# Side-chain requirements of a nanobody designed against a Bacillota N-acetyltransferase

The target is an N-acetyltransferase from Bacillota, or possibly one domain of it, and the binder is a nanobody (VHH).

Target sequence: MKIEYKEGLIVLKDQDEEVGYIKYVRKEENVIDVISTVVHEKYQGQGMAGKLFDALMGYVKDNSLKIIPSCSYIKKKLIKLPNSSDFLHK

Starting nanobody: EVQLVESGGGLVQPGRSLTLSCAASGFNVRYFIMGWYRQAPGKQRELVAAINGDDTNYADSVKGRFTISRDNAKNSIYLQMNSLRPEDTALYYCARILLAHGRYEAGVWGQGTQVTVSS

Numbering runs sequentially along each chain and follows no antibody scheme. The site on the target comprises strand residues I3 to K6 and V25 to E28, loop residues E7 and E29, and helical residues G58, Y59, D62 and N63. All structures and effects described here are computed, and none is measured. Each candidate carries one or two swaps and is compared with the reference, the best design up to that point.

## 1. H101N

H101N seems, by prediction, to help binding. Neither the histidine nor the smaller asparagine at this CDR3 position holds a lasting contact with the target at this stage, so the contacts do not explain the gain. The candidate becomes the reference.

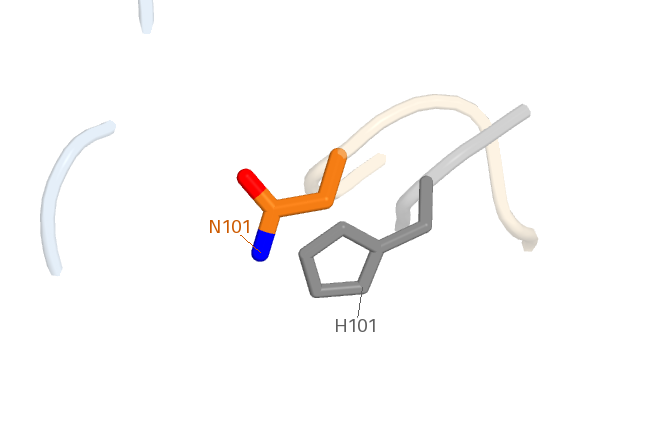
H101N, with the old side chain in gray and the new in orange; target residues, blue in the close-ups, are too distant to appear here. The close-ups each come from a single predicted structure, whose polar contacts are dashed; a bond that most other predictions lack is treated as absent in the text.

## 2. I33R/G53A

Should I33R/G53A be made, recognition of the target is expected to deteriorate sharply. In the reference, I33 of CDR1 rests against target E7, and G53 of CDR2 grazes target E4, Y5 and K6. The candidate cannot be placed reliably on the target. Arginine might in principle pair with E7, but both swaps add bulk and may crowd this stretch. Their effects cannot be separated, and neither is kept.

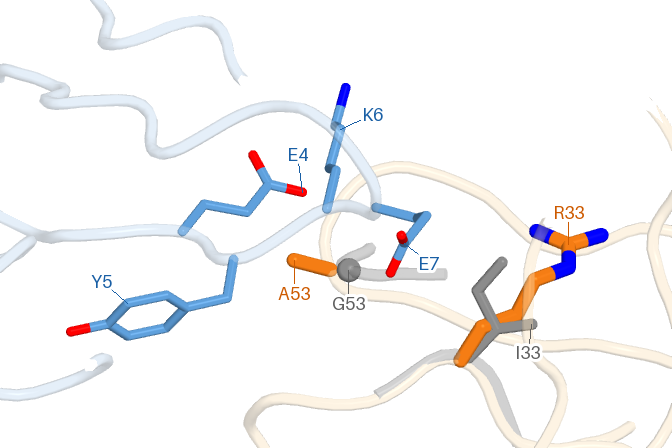
I33R/G53A overlaid on the reference pose, beside target E4, Y5, K6 and E7.

## 3. Y31R

Compared with the reference, Y31R produces much looser predicted binding. Y31 of CDR1 lies against target Y5, Y59 and D62 and hydrogen-bonds to D62, spanning strand and helix. With arginine, no dependable complex emerges. A charge complementary to D62 apparently cannot replace a flat ring that packs among tyrosines while presenting a hydroxyl. Tyrosine stays.

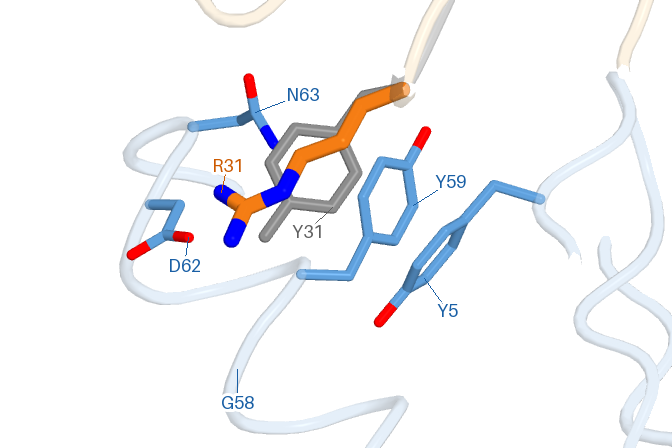
Y31R overlaid on the reference pose, among target Y5, Y59, D62 and N63.

## 4. R30W/I33Y

Modelled engagement of the target by R30W/I33Y wanes greatly. These CDR1 positions originally meet the target through R30 against Y5 and I33 against E7, whereas the candidate has no well-defined binding mode. The large, rigid rings may fit poorly, although either alone could be responsible. The reference is unchanged.

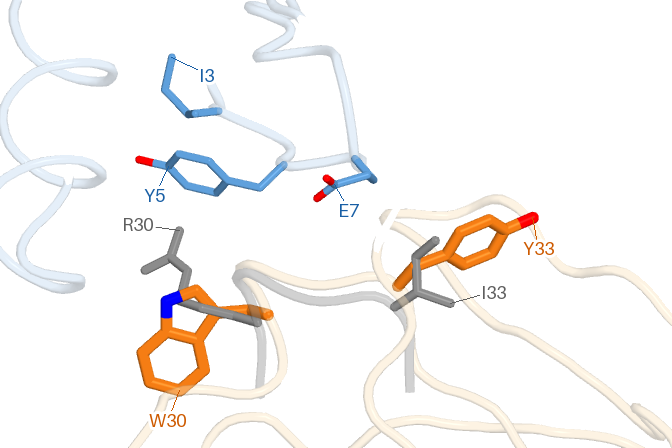
R30W/I33Y with target I3, Y5 and E7.

## 5. L98E

Our model suggests that L98E severely hinders recognition of the target. L98 of CDR3 sits against target R26 and E29, and with glutamate the nanobody's placement becomes uncertain. Charged side chains have hydrocarbon stems on which leucine can rest, while a carboxylate here probably faces repulsion from E29. The swap is dropped.

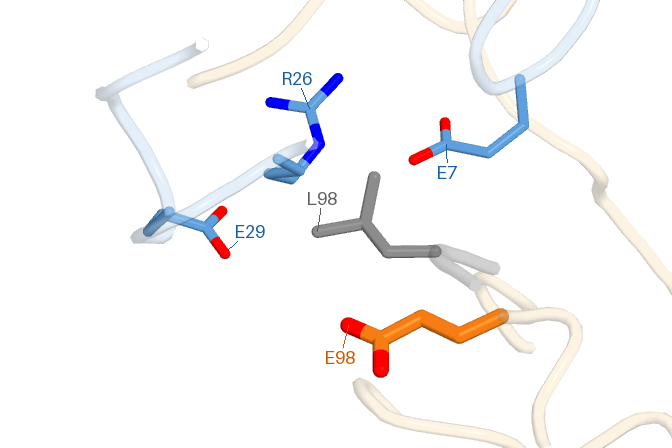
L98E with target E7, R26 and E29.

## 6. R30E/Y31V

Introducing R30E/Y31V is predicted to lower binding substantially. Both original CDR1 residues touch target Y5, and Y31 also reaches target Y59 and D62. No trustworthy pose remains after the swaps. Valine lacks the ring and hydroxyl of tyrosine, a plausible cause given candidate 3, but the charge reversal at position 30 may contribute. Neither is retained.

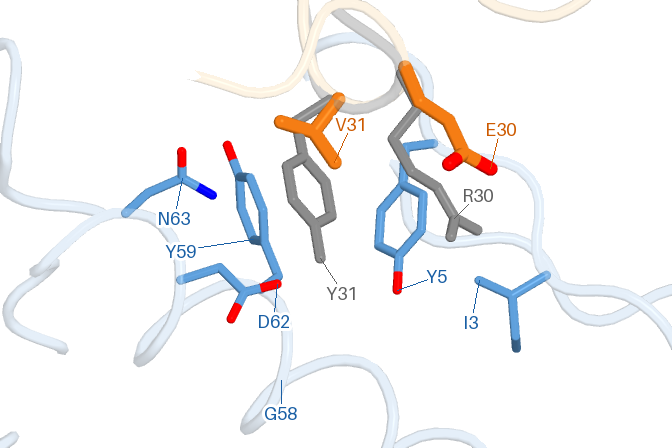
R30E/Y31V overlaid on the reference pose, near target I3, Y5, Y59 and D62.

## 7. D54K

In the model, D54K seems to hurt binding badly. D54 of CDR2 packs against target E4, despite their like charges, and hydrogen-bonds to it through its own backbone. It also forms a salt bridge with target K2 (with K13 in the starting design). Lysine might appear a better neighbour for E4, yet it yields no reliable complex, perhaps because a long cationic side chain is unwelcome near the target's lysines. The reference stands.

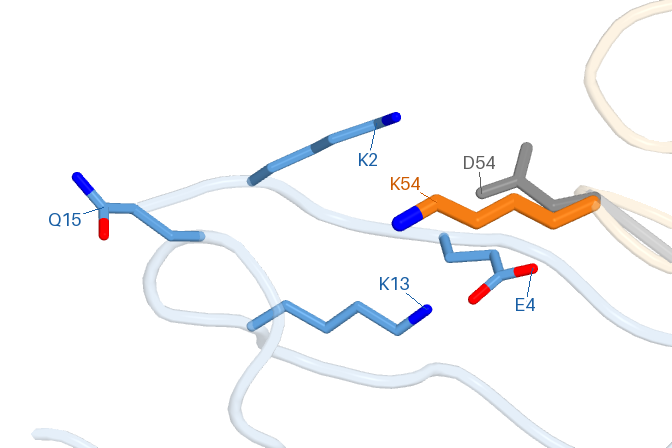
D54K overlaid on the reference pose, with target K2, E4, K13 and Q15.

## 8. D55T

Should D55T be made, predicted recognition deteriorates. D55 of CDR2 forms a salt bridge with target K6, which the neutral threonine only brushes. Loss of the charge pair is the likely cause, and aspartate is kept.

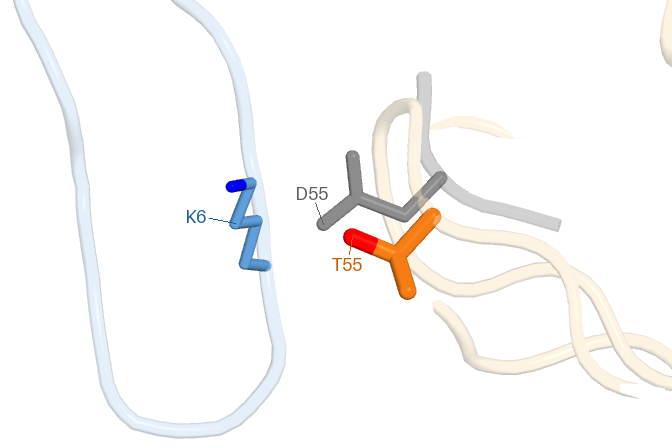
D55T beside target K6.

## 9. D54G/N57Y

Relative to the reference, D54G/N57Y in CDR2 produces tighter computed binding. G54 preserves the backbone hydrogen bond to target E4 while giving up the packing and like-charge encounter with that residue, as well as the salt bridge to target K2. Position 57 has no persistent target contact as either asparagine or tyrosine. Elsewhere, binder A100 now rests on target R26.

Relief of repulsion may outweigh the lost salt bridge, but no variant separates the two swaps. Both enter the reference.

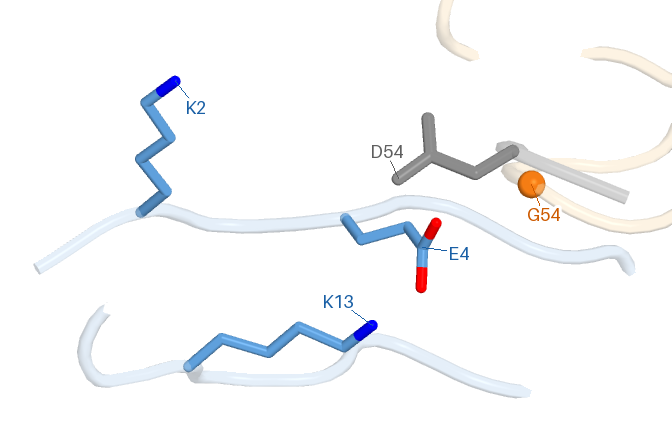
D54G with target K2, E4 and K13.

## 10. N28H

Predicted engagement of the target wanes with N28H. In CDR1, N28 only skims target D62, whereas histidine packs against it. However, the contact between binder A100 and target R26 disappears. The larger ring may shift the nanobody so that a closer fit in one loop costs contact in another. The swap is not adopted.

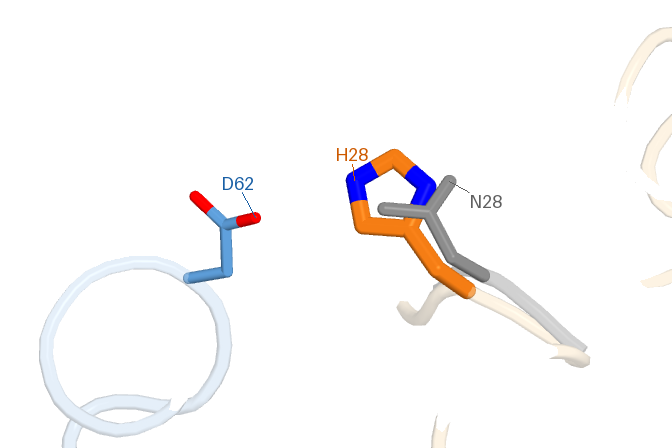
N28H beside target D62.

## 11. L98K

Our model suggests that L98K strongly hinders recognition. The packing of this CDR3 leucine against target R26 and E29 gives way to an unresolved binding mode. Lysine could pair with E29 but would share the charge of R26, mirroring the difficulty with glutamate. A position flanked by opposite charges appears to suit a neutral residue, and leucine remains.

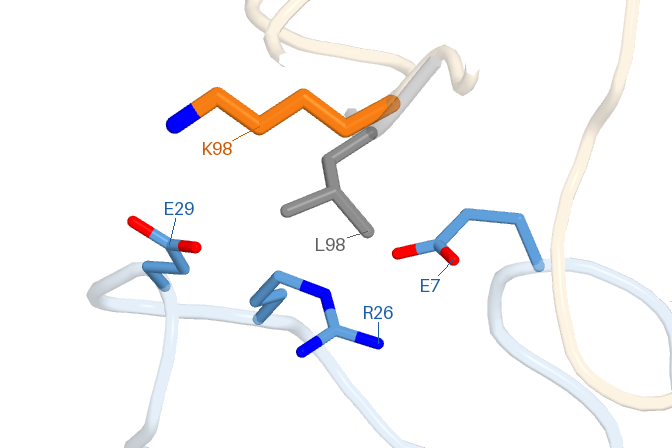
L98K overlaid on the reference pose, with target E7, R26 and E29.

## 12. N101R

Introducing N101R is expected to leave binding essentially intact. In the present reference, N101 of CDR3 does reach the target, forming a backbone-to-backbone hydrogen bond with R26 and another bond to the backbone of K27. Arginine keeps the first and exchanges the second for a salt bridge with target E28. The trade appears roughly even, and the reference retains asparagine.

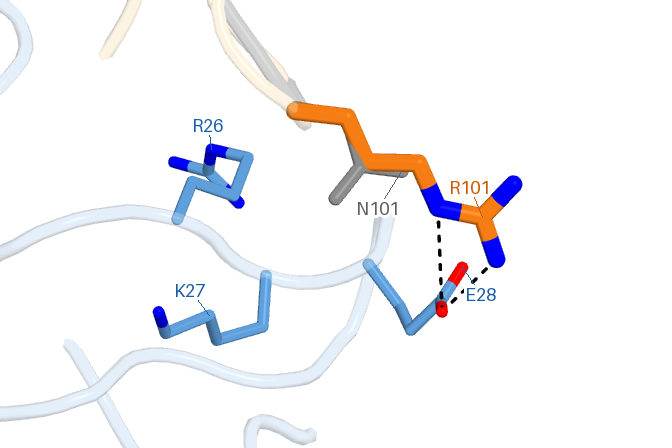
N101R with target R26, K27 and E28.

## 13. N52R/R96N

N52R/R96N seems to hurt modelled binding severely. N52 of CDR2 lies against target K6 and hydrogen-bonds to the backbone of E7, while R96 of CDR3 forms a salt bridge with target E29. The candidate finds no convincing pose. One swap puts a long positive side chain beside K6 and the other removes a charge pair, so either could account for the loss. Both are set aside.

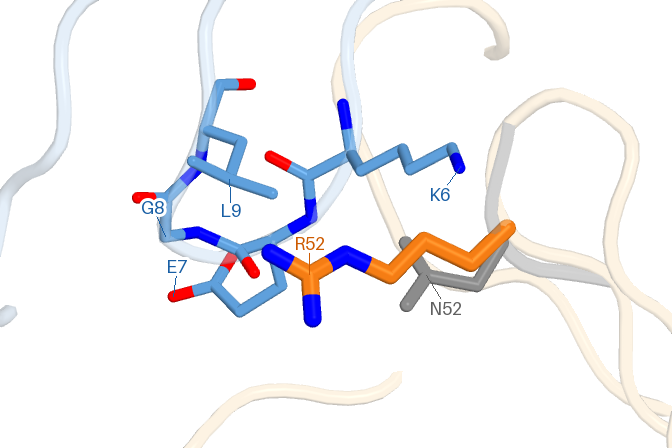
N52R overlaid on the reference pose, with target K6, E7, G8 and L9.

## 14. L98F/L99V

Should L98F/L99V be made in CDR3, recognition is predicted to deteriorate. F98 touches target E29 but loses leucine's contact with R26, while V99 rests on target E7 as L99 does. Further along the loop, binder A100 leaves target R26, and binder N101 loses its hydrogen bonds to R26 and K27. The altered shapes may displace the loop, suggesting that hydrophobicity alone is insufficient. The effect cannot be assigned to one swap, and both leucines stay.

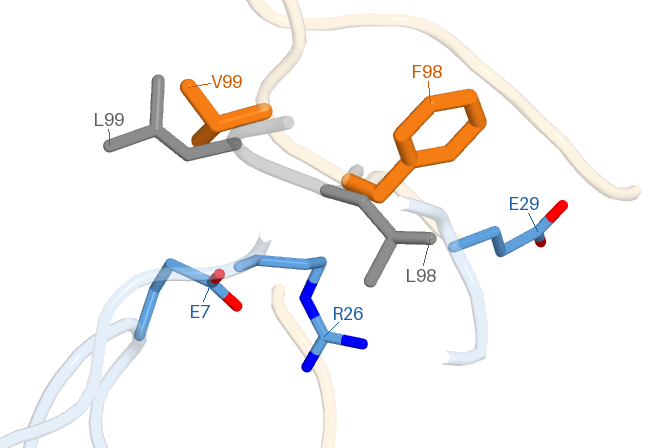
L98F/L99V with target E7, R26 and E29.

## 15. A100I

Compared with the reference, A100I produces much tighter predicted binding. Alanine at this CDR3 position reaches only target R26, whereas isoleucine covers both R26 and E28. Its neighbours also gain hydrogen bonds, from the backbone of L99 to target E7 and from N101 to target K27. The branched side chain probably fills space along the stems of the two charged residues and steadies the loop. This candidate becomes the reference.

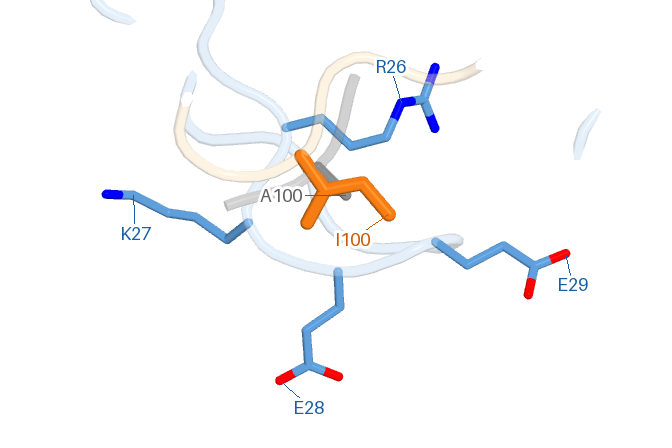
A100I with target R26, K27, E28 and E29.

## 16. L98E with I100 present

Computed engagement of the target wanes steeply when L98E is applied to the updated reference. This time the contacts can be read: E98 forms a salt bridge with target R26 but lies close to the like charge of E29. Leucine's packing on both is lost, as are the two hydrogen bonds just gained by binder L99 and N101. The salt bridge apparently cannot repay these costs, and the swap is rejected.

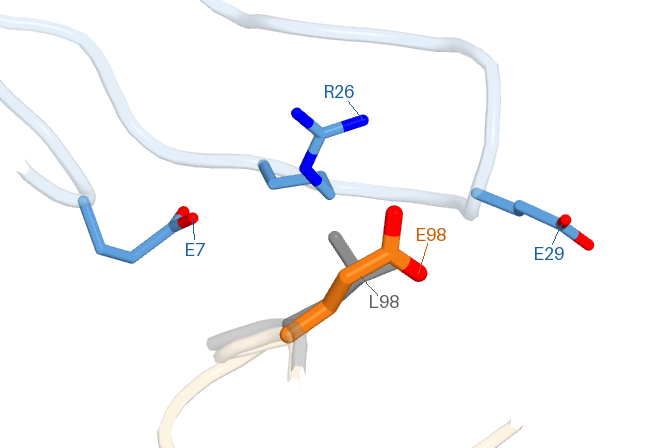
L98E beside target E7, R26 and E29.

## 17. Y57K/E105L

Our model suggests that Y57K/E105L greatly hinders recognition. Neither position 57 in CDR2 nor position 105 in CDR3 holds a stable target contact before or after, although binder R30 loses its packing against target Y5. The contacts do not account for so large an effect, which may arise indirectly through loop shape or overall charge. Neither swap is carried forward.

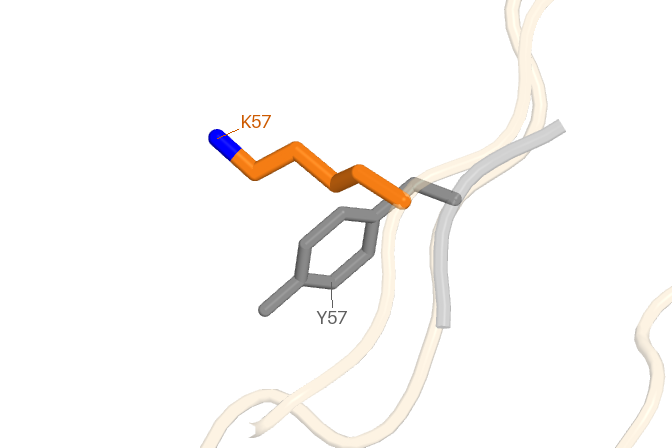
Y57K, with no target residue near enough to be drawn.

## 18. Y31L/R96S

Introducing Y31L/R96S is expected to lower binding drastically. In the reference, Y31 of CDR1 contacts target Y5, Y59 and D62, and R96 of CDR3 pairs with target E29. The candidate cannot be positioned with any certainty. Leucine has no hydroxyl to offer D62 and serine has no charge to offer E29, so both losses may matter, in unknown proportion. The reference is retained.

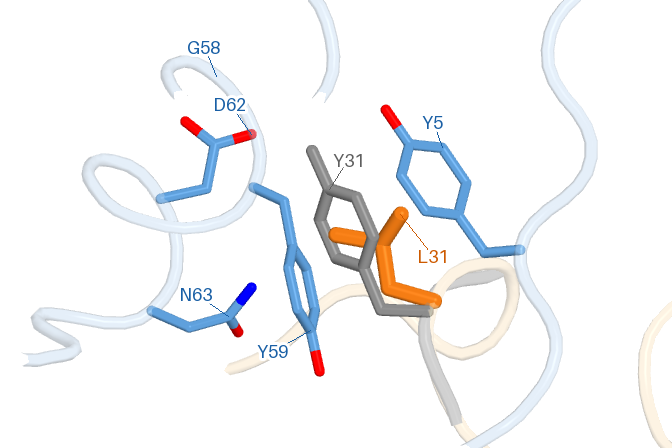
Y31L overlaid on the reference pose, among target Y5, Y59, D62 and N63.

## 19. I100V

I100V seems to make little difference to predicted binding. Like isoleucine, valine in this CDR3 position lies against target R26 and E28, although one hydrogen bond from binder N101 to target K27 is lost. The smaller branched side chain evidently supplies enough packing. Isoleucine stays in the reference.

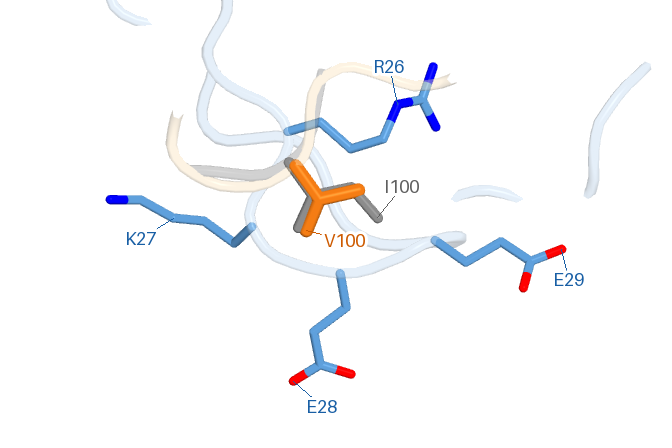
I100V with target R26, K27, E28 and E29.

## The resulting design and its interface

The best design of the series is candidate 15, which carries D54G/N57Y/A100I/H101N. It is predicted to bind far better than the starting nanobody, and its interface is modelled with confidence.

Final nanobody: EVQLVESGGGLVQPGRSLTLSCAASGFNVRYFIMGWYRQAPGKQRELVAAINGGDTYYADSVKGRFTISRDNAKNSIYLQMNSLRPEDTALYYCARILLINGRYEAGVWGQGTQVTVSS

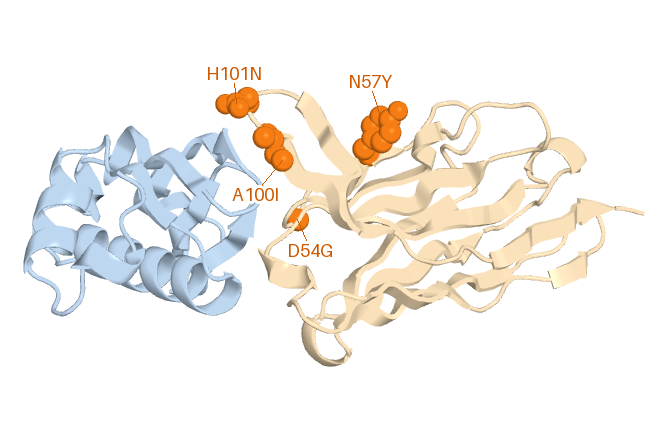
The whole final complex, with the target in pale blue, the binder in pale orange and side chains that differ from the start as orange spheres.

The predictions favor a binder that engages this target with all three loops. In CDR1, tyrosine at position 31 joins target Y5 to the helix at Y59 and D62, flanked by R30 on target Y5, F32 on N63 and I33 on E7. In CDR2, they favor an acidic residue at 55 opposite target K6, alongside hydrogen bonds from N52 to target E7 and from the backbone of position 54 to target E4. Glycine at 54 and tyrosine at 57 are supported only as a pair.

In CDR3, the predictions favor aliphatic side chains even though the facing surface is charged: leucine at 98 against target R26 and E29, and isoleucine or valine at 100 against R26 and E28. R96 supplies a salt bridge to target E29, and position 101, which pairs with the target backbone, accepts asparagine or arginine.

The swaps to avoid, according to the model, are a charge of either sign at 98, arginine at 31, lysine at 54, threonine at 55 and histidine at 28. Added bulk at 30, 33, 52 or 53, loss of R96, L98F/L99V and Y57K/E105L are also disfavored, though only on the evidence of paired swaps. Overall, the predictions favor close packing and preserved backbone hydrogen bonds over new charges, which on this mixed surface can meet a like charge as readily as an opposite one.